A tyrosine on one helix of the target, a PRD domain-containing protein from Lactobacillaceae, is the landmark of this binding site. Isoleucines and a methionine form a hydrophobic patch beside it, with charged residues around the edge.

Target sequence: MHIVEAQMNQTIDDLDGLTQFIQKVIQILKYACHQEIDEHSAYYYRFVTHLRYLAQRISSNQISVEKTDSSMLEIIKLQYPDAYQAAEKVLNFIQNEYNCRLASDELIYLTIHIEKLIRHTNTN

Starting antibody Fv: VH: QVQLVQSGAEVKKPGASVKVSCKAFGYTDDIHLLHWVRQAPGQGLEWVGWIILEVDFTNYAQKFQGRVTMTRDTSISTAYMELSRLRSDDTAVYYCARASLSDSYNDIWGQGTMVTVSS VL: DIQMTQSPSSVSASVGDRVTIACRASESIKDNLNWYQQRPGKAPQLLIYAASTLQSGVPSRFSGSGSGTDFTLTINSLQPEDFATYYCQQFRGGKATFGGGTKLEIK

Computed backbone of the complex, before any changes:
């Protein structure tokens, strides 16, 4: 009984698959950041839009080239350490769930999106 | 297609300040890094700094530290560079240019804004 | 800060010639080197990034090579539209530095 290929064919790009993907990522953020997420904010919309683009790249196997020696990653990690830790958990989830390797520069984008989102989600 | 459109030419006296704008068209909802680069007449390109448009995070060339401020208004997709205590050697064309966050190369440039500082 | 030394400062050449422009960094920048073309009165345009990768739409007569501290831009079989000023740029440590430029003039 070998269903590994059936798992790899999980359709992140259909409506149900994309919705479940986004919902799981948001649950990871709530847990990692110890707070609720304001799903009515412009920052939530931008984050979801980024996740949709990422899902499209995963489903079309357009994986970013790894091995960018990017000083920007280290700068962002030092500037936003809590958002960076949450971004790592999201990245790990994606790589495990969809059996893919994402370039480390995705951590830069995820960290900045998460920082904006968690910074704004405290009073709504 | 992404396009950067800058504000018009400025003439200033020494000691004044100038604020140049750079409006983005065709941007997605993704994260943007925006450089400012200047070019004095007949001279080469000189980096002034960058801003990450989505967060309050800037990095300036040491030469401009304390005189330059980069800001943005994301509601109108516009970035600003303000240079204070102007002197005649600040006369230049000022460009905004988009860069990738991971590989900092400037793939899209504004048309430039001429700033003339004269007594 | 990392300094970029670009040579020559100007070169005269004819259509069809091969031209090589050099750029040297004061310390290793690995492959974090970009090349730009600037035509008179225009904004710069990206030609090459990561030392050797051609930007989309750039003709194959342009090539870049090098790593560490020594880099070259080569233009094979010059065309009339190639007469412009060329700049190298490094971006390591979150700060950018441009070379002094090379003006390529028609002979």
């Amino acid at each position: 009984m070998h269903i590994v290929e059936a798992q790899m064919n999980q359709t992140i790009d259909d409506l149900d698959g994309l919705t479940q993907f986004i919902q799981k990522v948001i649950q990871i953020l709530k847990y990692a950041c110890h707070q609720e997420i304001d799903e009515h904010s412009a920052y939530y919309y931008r984050f979801v839009t980024h996740l949709r683009y990422l899902a499209q790249r995963i489903s079309s196997n357009q994986i970013s080239v790894e091995k960018t020696d990017s000083s920007m990653l280290e700068i962002i990690k030092l500037q936003y350490p809590d958002a960076y830790q949450a971004a790592e958990k999201v990245l790990n989830f994606i790589q495990n769930e969809y059996n893919c390797r994402l370039a480390s520069d995705e951590l830069i984008y995820l960290t900045i999106h998460i920082e904006k989102l968690i910074r704004h989600t405290n009073t709504n | 297609q992404v396009q950067l459109v800058q504000s018009g030419a400025e003439v200033k006296k020494p000691g004044a300040s100038v604020k140049v704008s750079c409006k983005a068209f065709g941007y997605t909802d993704d994260i943007h890094l925006l450089h400012w680069v200047r070019q004095a007449p007949g001279q080469g390109l000189e980096w002034v700094g960058w801003i990450i448009l989505e967060v309050d995070f800037t990095n300036y060339a040491q030469k401009f530290q304390g005189r330059v401020t980069m800001t943005r208004d994301t509601s109108i997709s516009t970035a600003y560079m303000e240079l204070s205590r102007l002197r005649s050697d600040d006369t230049a064309v000022y460009y905004c240019a988009r860069a990738s966050l991971s590989d900092s190369y400037n793939d899209i440039w504004g048309q430039g804004t001429m700033v003339t500082v004269s007594s | 800060d990392i300094q970029m030394t670009q040579s020559p400062s100007s070169v005269s050449a004819s259509v069809g010639d091969r031209v090589t422009i050099a750029c040297r960094a004061s310390e290793s920048i690995k492959d974090n080197l970009n090349w730009y073309q600037q035509r008179p009165g225009k904004a710069p345009q990206l030609l090459i990034y990561a030392a050797s990768t051609l930007q989309s739409g750039v003709p194959s007569r342009f090539s870049g090579s090098g790593s560490g501290t020594d880099f070259t831009l080569t233009i094979n079989s010059l065309q009339p539209e190639d007469f412009a000023t060329y700049y190298c740029q490094q971006f390591r440590g979150g700060k950018a530095t441009f070379g002094g430029g090379t003006k390529l003039e028609i002979k």

H: and L: mark heavy- and light-chain residues, numbered sequentially along each chain, and unprefixed residues belong to the target. All structures and binding outcomes here are computational estimates, and none has been measured.

## Mutant 1: L:Asn32

With lysine in place of L:Asn32, predicted affinity decreases. This CDR-L1 asparagine only grazes Asp69, whereas lysine lies against it and hydrogen-bonds to its backbone. The contacts don't explain the decline, and the starting sequence remains the working design.

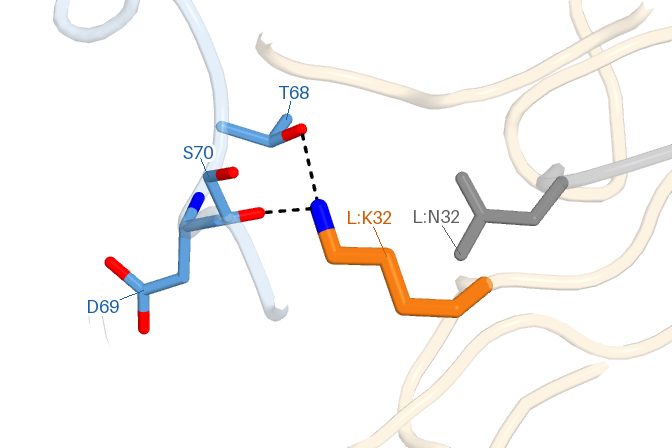
Lysine (orange) in place of L:Asn32 (gray), with target residues Thr68, Asp69 and Ser70 in blue. Here and below, any dashes link polar atoms that lie close in one sampled model; the description keeps to bonds found in a majority of the models.

## Mutant 2: H:Leu101

Valine in place of H:Leu101, in CDR-H3, is predicted to strengthen binding. Both side chains rest against Ile108 and Tyr109, but now H:Ser102 hydrogen-bonds to Tyr109 and L:Arg92 forms a salt bridge with Asp69. The shorter side chain may let the loop seat better. Valine is carried forward.

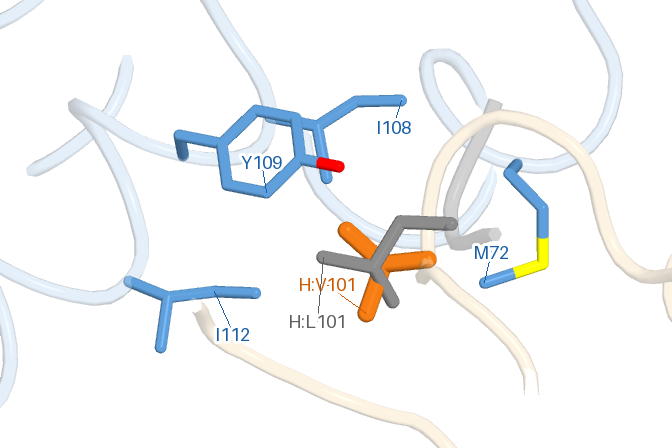
Valine in place of H:Leu101, beside Met72, Ile108, Tyr109 and Ile112.

## Mutant 3: H:Ser100

With proline in place of H:Ser100, predicted affinity increases. Either residue only brushes Tyr109, so proline may act by restricting the shape of CDR-H3. Elsewhere, H:Glu54 gains a salt bridge with Arg46, and H:Val55 settles against Ile112. Proline joins the working design.

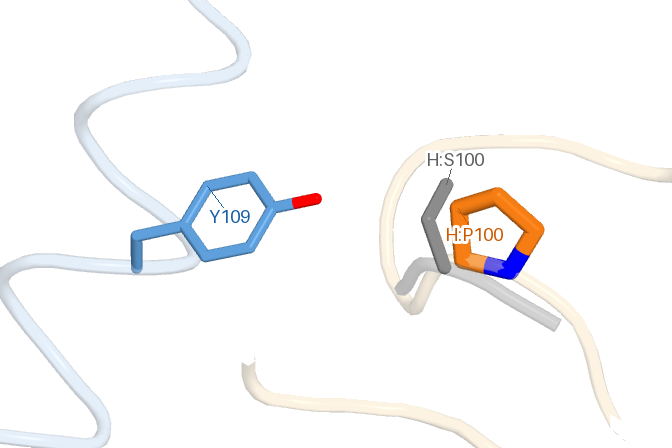
Proline in place of H:Ser100, near Tyr109.

## Mutant 4: L:Asn32

Aspartate in place of L:Asn32 makes predicted binding much weaker. In the working design, the asparagine now hydrogen-bonds to Asp69. Aspartate hardly reaches that residue, probably because it lacks the amide donor and repels another carboxylate. A salt bridge gained between L:Lys30 and Asp69 doesn't compensate.

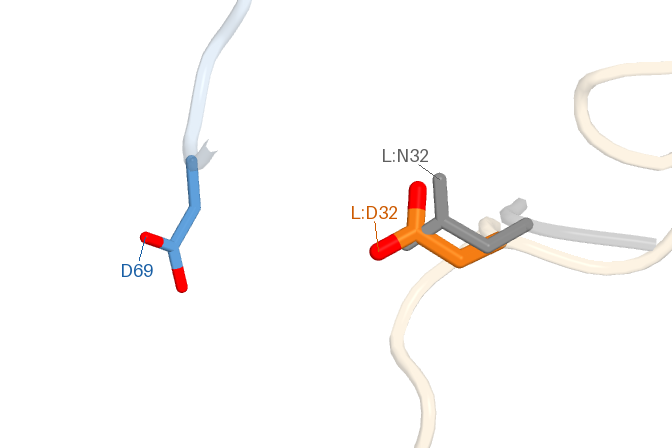
Aspartate in place of L:Asn32, near Asp69.

## Mutant 5: H:Phe57

Tryptophan in place of H:Phe57, in CDR-H2, is predicted to weaken binding sharply. It keeps phenylalanine's contacts with Ile75, Ile76 and Gln79 and adds Met72 and Tyr80. However, L:Arg92 loses its salt bridge to Asp69, and L:Gly93 its backbone hydrogen bond to Ser71. The larger ring may fit only at the light chain's expense.

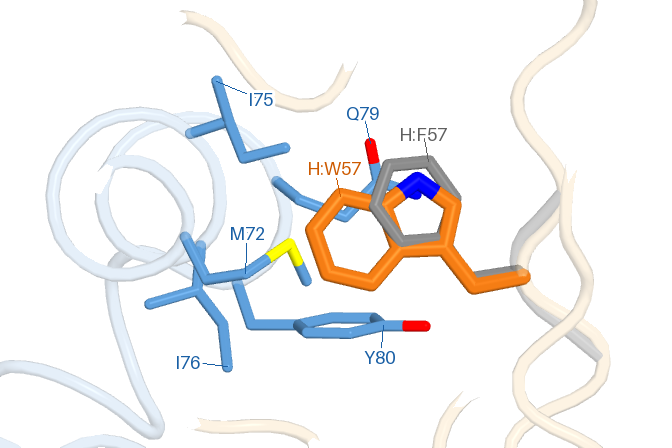
Tryptophan in place of H:Phe57, with Met72, Ile75, Ile76, Gln79 and Tyr80.

## Mutant 6: L:Gly93

Arginine in place of L:Gly93, in CDR-L3, leaves predicted affinity about the same. The backbone hydrogen bond to Ser71 gives way to glancing contacts with Ser71 and Ile75, and H:Glu54 loses Arg46. Neither lost interaction seems essential by itself. Glycine stays.

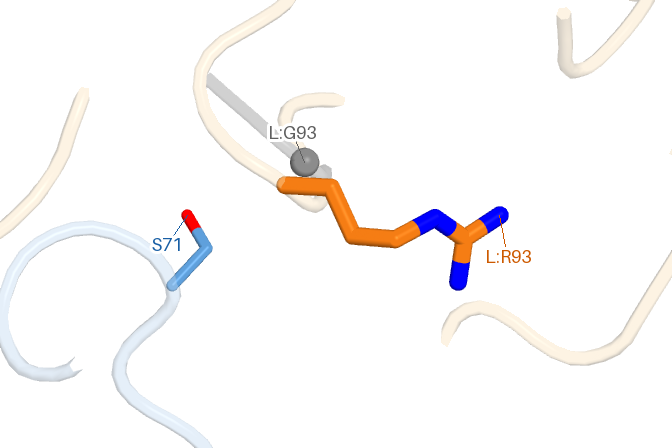
Arginine in place of L:Gly93, near Ser71.

## Mutant 7: H:Ile31

With asparagine in place of H:Ile31, predicted affinity decreases steeply. This CDR-H1 isoleucine nestles against Tyr109, Ile112 and His113. Asparagine still meets Tyr109 and Ile112 and hydrogen-bonds to His113, but H:Ile52 loses contact with Ile112. Burying a polar amide here probably costs more than the hydrogen bond repays.

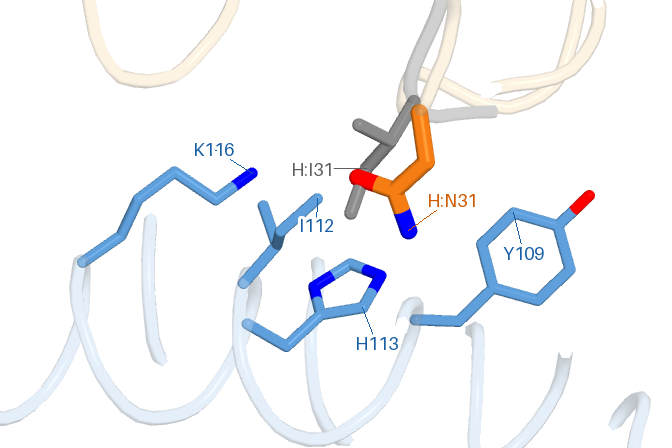
Asparagine in place of H:Ile31, with Tyr109, Ile112, His113 and Lys116.

## Mutant 8: L:Arg92

With lysine in place of L:Arg92, predicted binding is essentially unchanged. The salt bridge to Asp69 fades to marginal contact with Asp69 and Ser71. A nearby positive charge may be enough, or the bridge may contribute little. The working design keeps arginine.

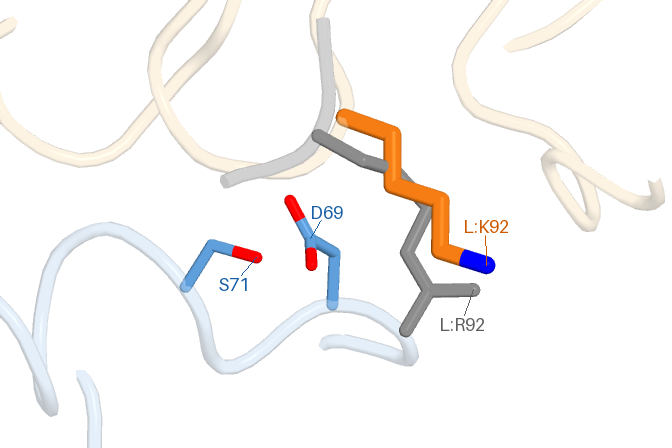
Lysine in place of L:Arg92, near Asp69 and Ser71.

## Mutant 9: H:Ile31

Lysine in place of H:Ile31 is predicted to weaken binding greatly. It retains Tyr109, gives up Ile112 and His113, and lies close to the positively charged Arg57. The binder also shifts on the target, rearranging the CDR-H2 contacts. As with asparagine, the likely problem is polarity in a hydrophobic spot, here compounded by repulsion.

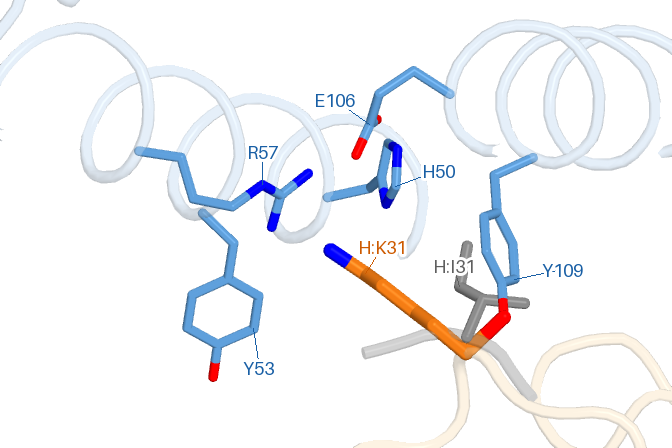
Lysine in place of H:Ile31, with the previous binder overlaid on the new pose and His50, Tyr53, Arg57, Glu106 and Tyr109 shown.

## Mutant 10: H:Ile52

Put valine in place of H:Ile52, and predicted binding is far weaker. Isoleucine presses against Ile112 from CDR-H2, while valine, one carbon smaller, scarcely reaches it. Being hydrophobic apparently isn't enough if the side chain can't span the gap.

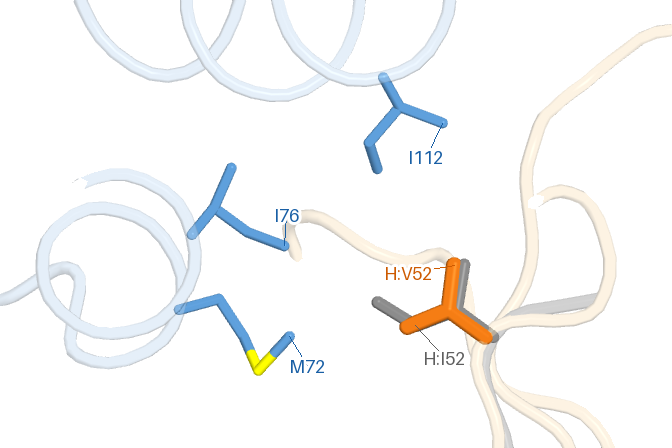
Valine in place of H:Ile52, with Met72, Ile76 and Ile112.

## Mutant 11: H:Ser102

Isoleucine in place of H:Ser102 decreases predicted affinity. It sits against Asp105 and Tyr109 as serine does, but loses the hydrogen bond to Tyr109, a plausible cause. The H:Glu54 bridge to Arg46 also disappears.

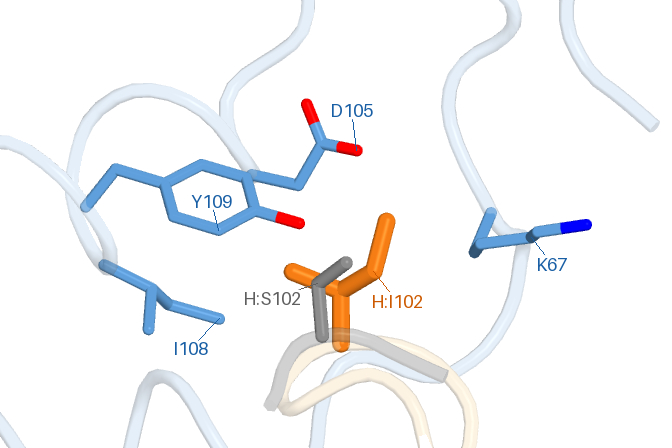
Isoleucine in place of H:Ser102, with Lys67, Asp105, Ile108 and Tyr109.

## Mutant 12: H:Val55

With lysine in place of H:Val55, predicted binding is much weaker. Valine contacts Tyr80, Ile112, Glu115 and Lys116 and makes a backbone hydrogen bond with Arg119. Lysine keeps only the Tyr80 packing and brings its charge near Arg119, while the H:Glu54 and L:Arg92 salt bridges break. Lost packing and repulsion probably both contribute.

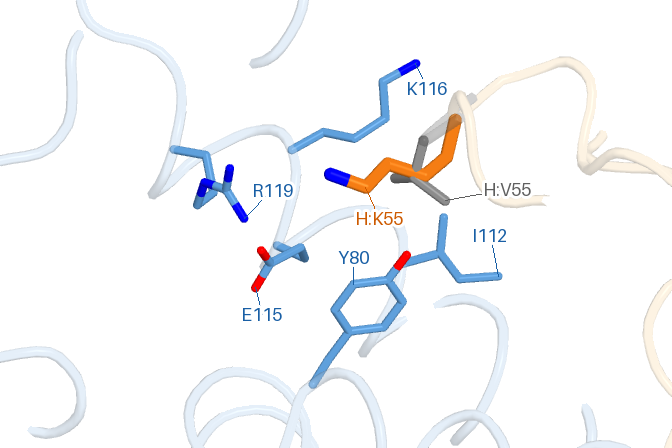
Lysine in place of H:Val55, among Tyr80, Ile112, Glu115, Lys116 and Arg119.

## Mutant 13: L:Gly93

With serine in place of L:Gly93, predicted affinity holds roughly steady. The hydrogen bond to Ser71 survives, as a backbone interaction often can. Together with the arginine result, this suggests a tolerant position. Glycine is retained.

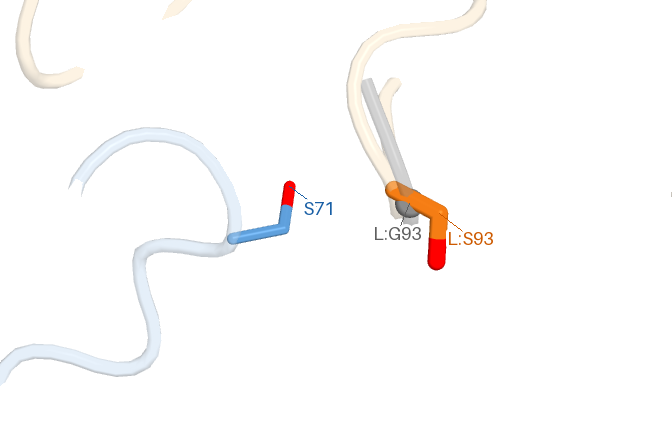
Serine in place of L:Gly93, beside Ser71.

## Mutant 14: H:Val101

Methionine in place of H:Val101 is predicted to weaken binding. It extends valine's contacts with Ile108 and Tyr109 to Ile76 and Ile112, and adds a backbone hydrogen bond with Tyr109. Meanwhile, H:Val55 loses Ile112 and H:Glu54 loses Arg46. Like the original leucine, methionine may be too bulky for the surrounding loops to seat well.

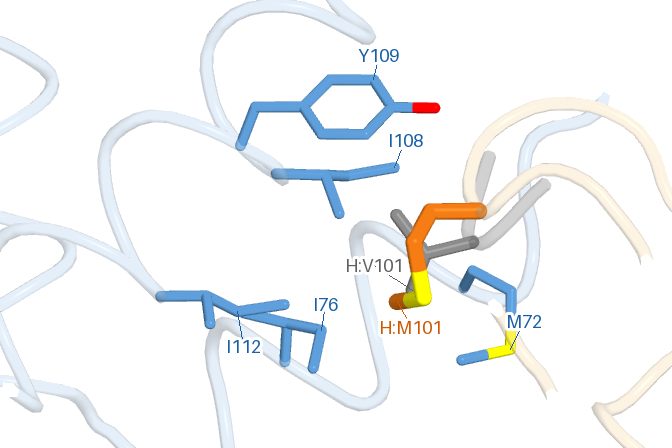
Methionine in place of H:Val101, with Met72, Ile76, Ile108, Tyr109 and Ile112.

## Mutant 15: H:Ser102

With glycine in place of H:Ser102, predicted affinity decreases. Serine's packing and hydrogen bond are replaced by faint contacts with Lys67, Ser70, Asp105, Ile108 and Tyr109, and H:Glu54 again loses Arg46. Removing the side chain probably leaves CDR-H3 less well anchored.

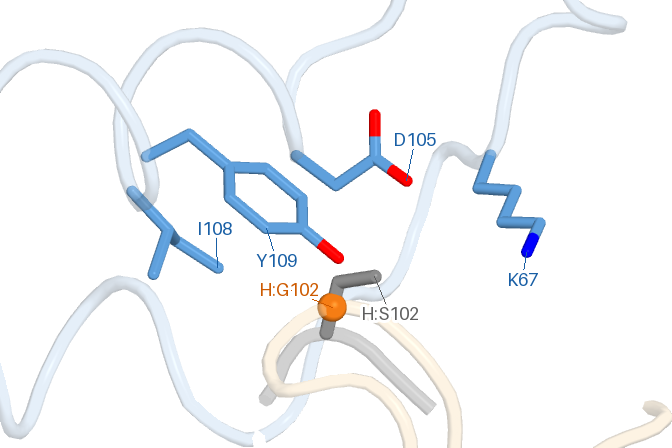
Glycine in place of H:Ser102, with Lys67, Asp105, Ile108 and Tyr109.

## Mutant 16: H:Ser102

Tyrosine in place of H:Ser102 gives weaker predicted binding. It lies against Asp105 and Tyr109 but, despite its hydroxyl, doesn't hydrogen-bond to Tyr109. Every replacement tried here loses that bond, which suggests that a hydroxyl close to the backbone is what counts.

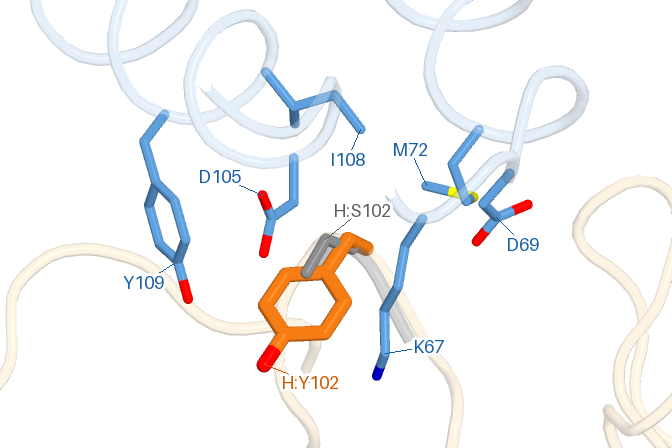
Tyrosine in place of H:Ser102, with Lys67, Asp69, Met72, Asp105, Ile108 and Tyr109.

## Mutant 17: H:Ile52

Leucine in place of H:Ile52 makes no clear difference to predicted affinity. It preserves the packing against Ile112, although H:Val55 loses Ile112 and L:Arg92 loses its bridge to Asp69. Given the valine result, reach seems to matter more than branching. Isoleucine stays.

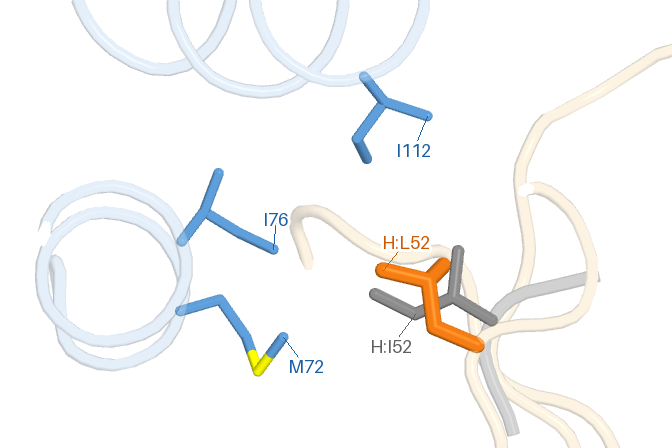
Leucine in place of H:Ile52, with Met72, Ile76 and Ile112.

## What this target wants

The best design overall has valine in place of H:Leu101 and proline in place of H:Ser100. Its predicted binding is much stronger than the starting design's, though confidence in the modelled interface is only moderate.

Final sequence: VH: QVQLVQSGAEVKKPGASVKVSCKAFGYTDDIHLLHWVRQAPGQGLEWVGWIILEVDFTNYAQKFQGRVTMTRDTSISTAYMELSRLRSDDTAVYYCARAPVSDSYNDIWGQGTMVTVSS VL: DIQMTQSPSSVSASVGDRVTIACRASESIKDNLNWYQQRPGKAPQLLIYAASTLQSGVPSRFSGSGSGTDFTLTINSLQPEDFATYYCQQFRGGKATFGGGTKLEIK

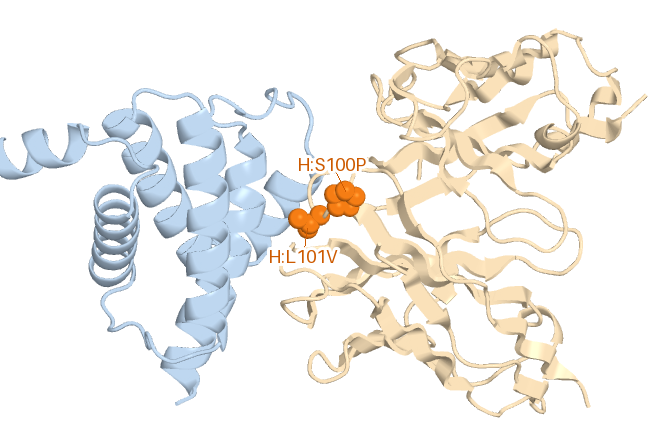
The final complex, with the target pale blue, the binder pale orange, and H:Pro100 and H:Val101 as orange spheres.

The predictions favor closely fitted hydrophobic side chains around Tyr109 and Ile112: isoleucine at H:31, isoleucine or leucine at H:52, and valine at H:55 and H:101. In CDR-H3 they also favor proline at H:100, and serine at H:102 to hydrogen-bond with Tyr109. H:Phe57 covers Ile75, Ile76 and Gln79, while H:Leu33, H:Trp50 and L:Phe91, none of them varied, contact Met72.

At the polar edge, asparagine is preferred at L:32 opposite Asp69. L:92 accepts arginine or lysine, and L:93 accepts glycine, serine or arginine. H:Glu54 and H:Asp103, also never mutated, pair with Arg46 and Lys67.

The predictions argue against polar residues at H:31, like charges facing Asp69 or Arg119, a shorter side chain at H:52, and extra bulk at H:57 or H:101, even when the larger residue touches more of the target.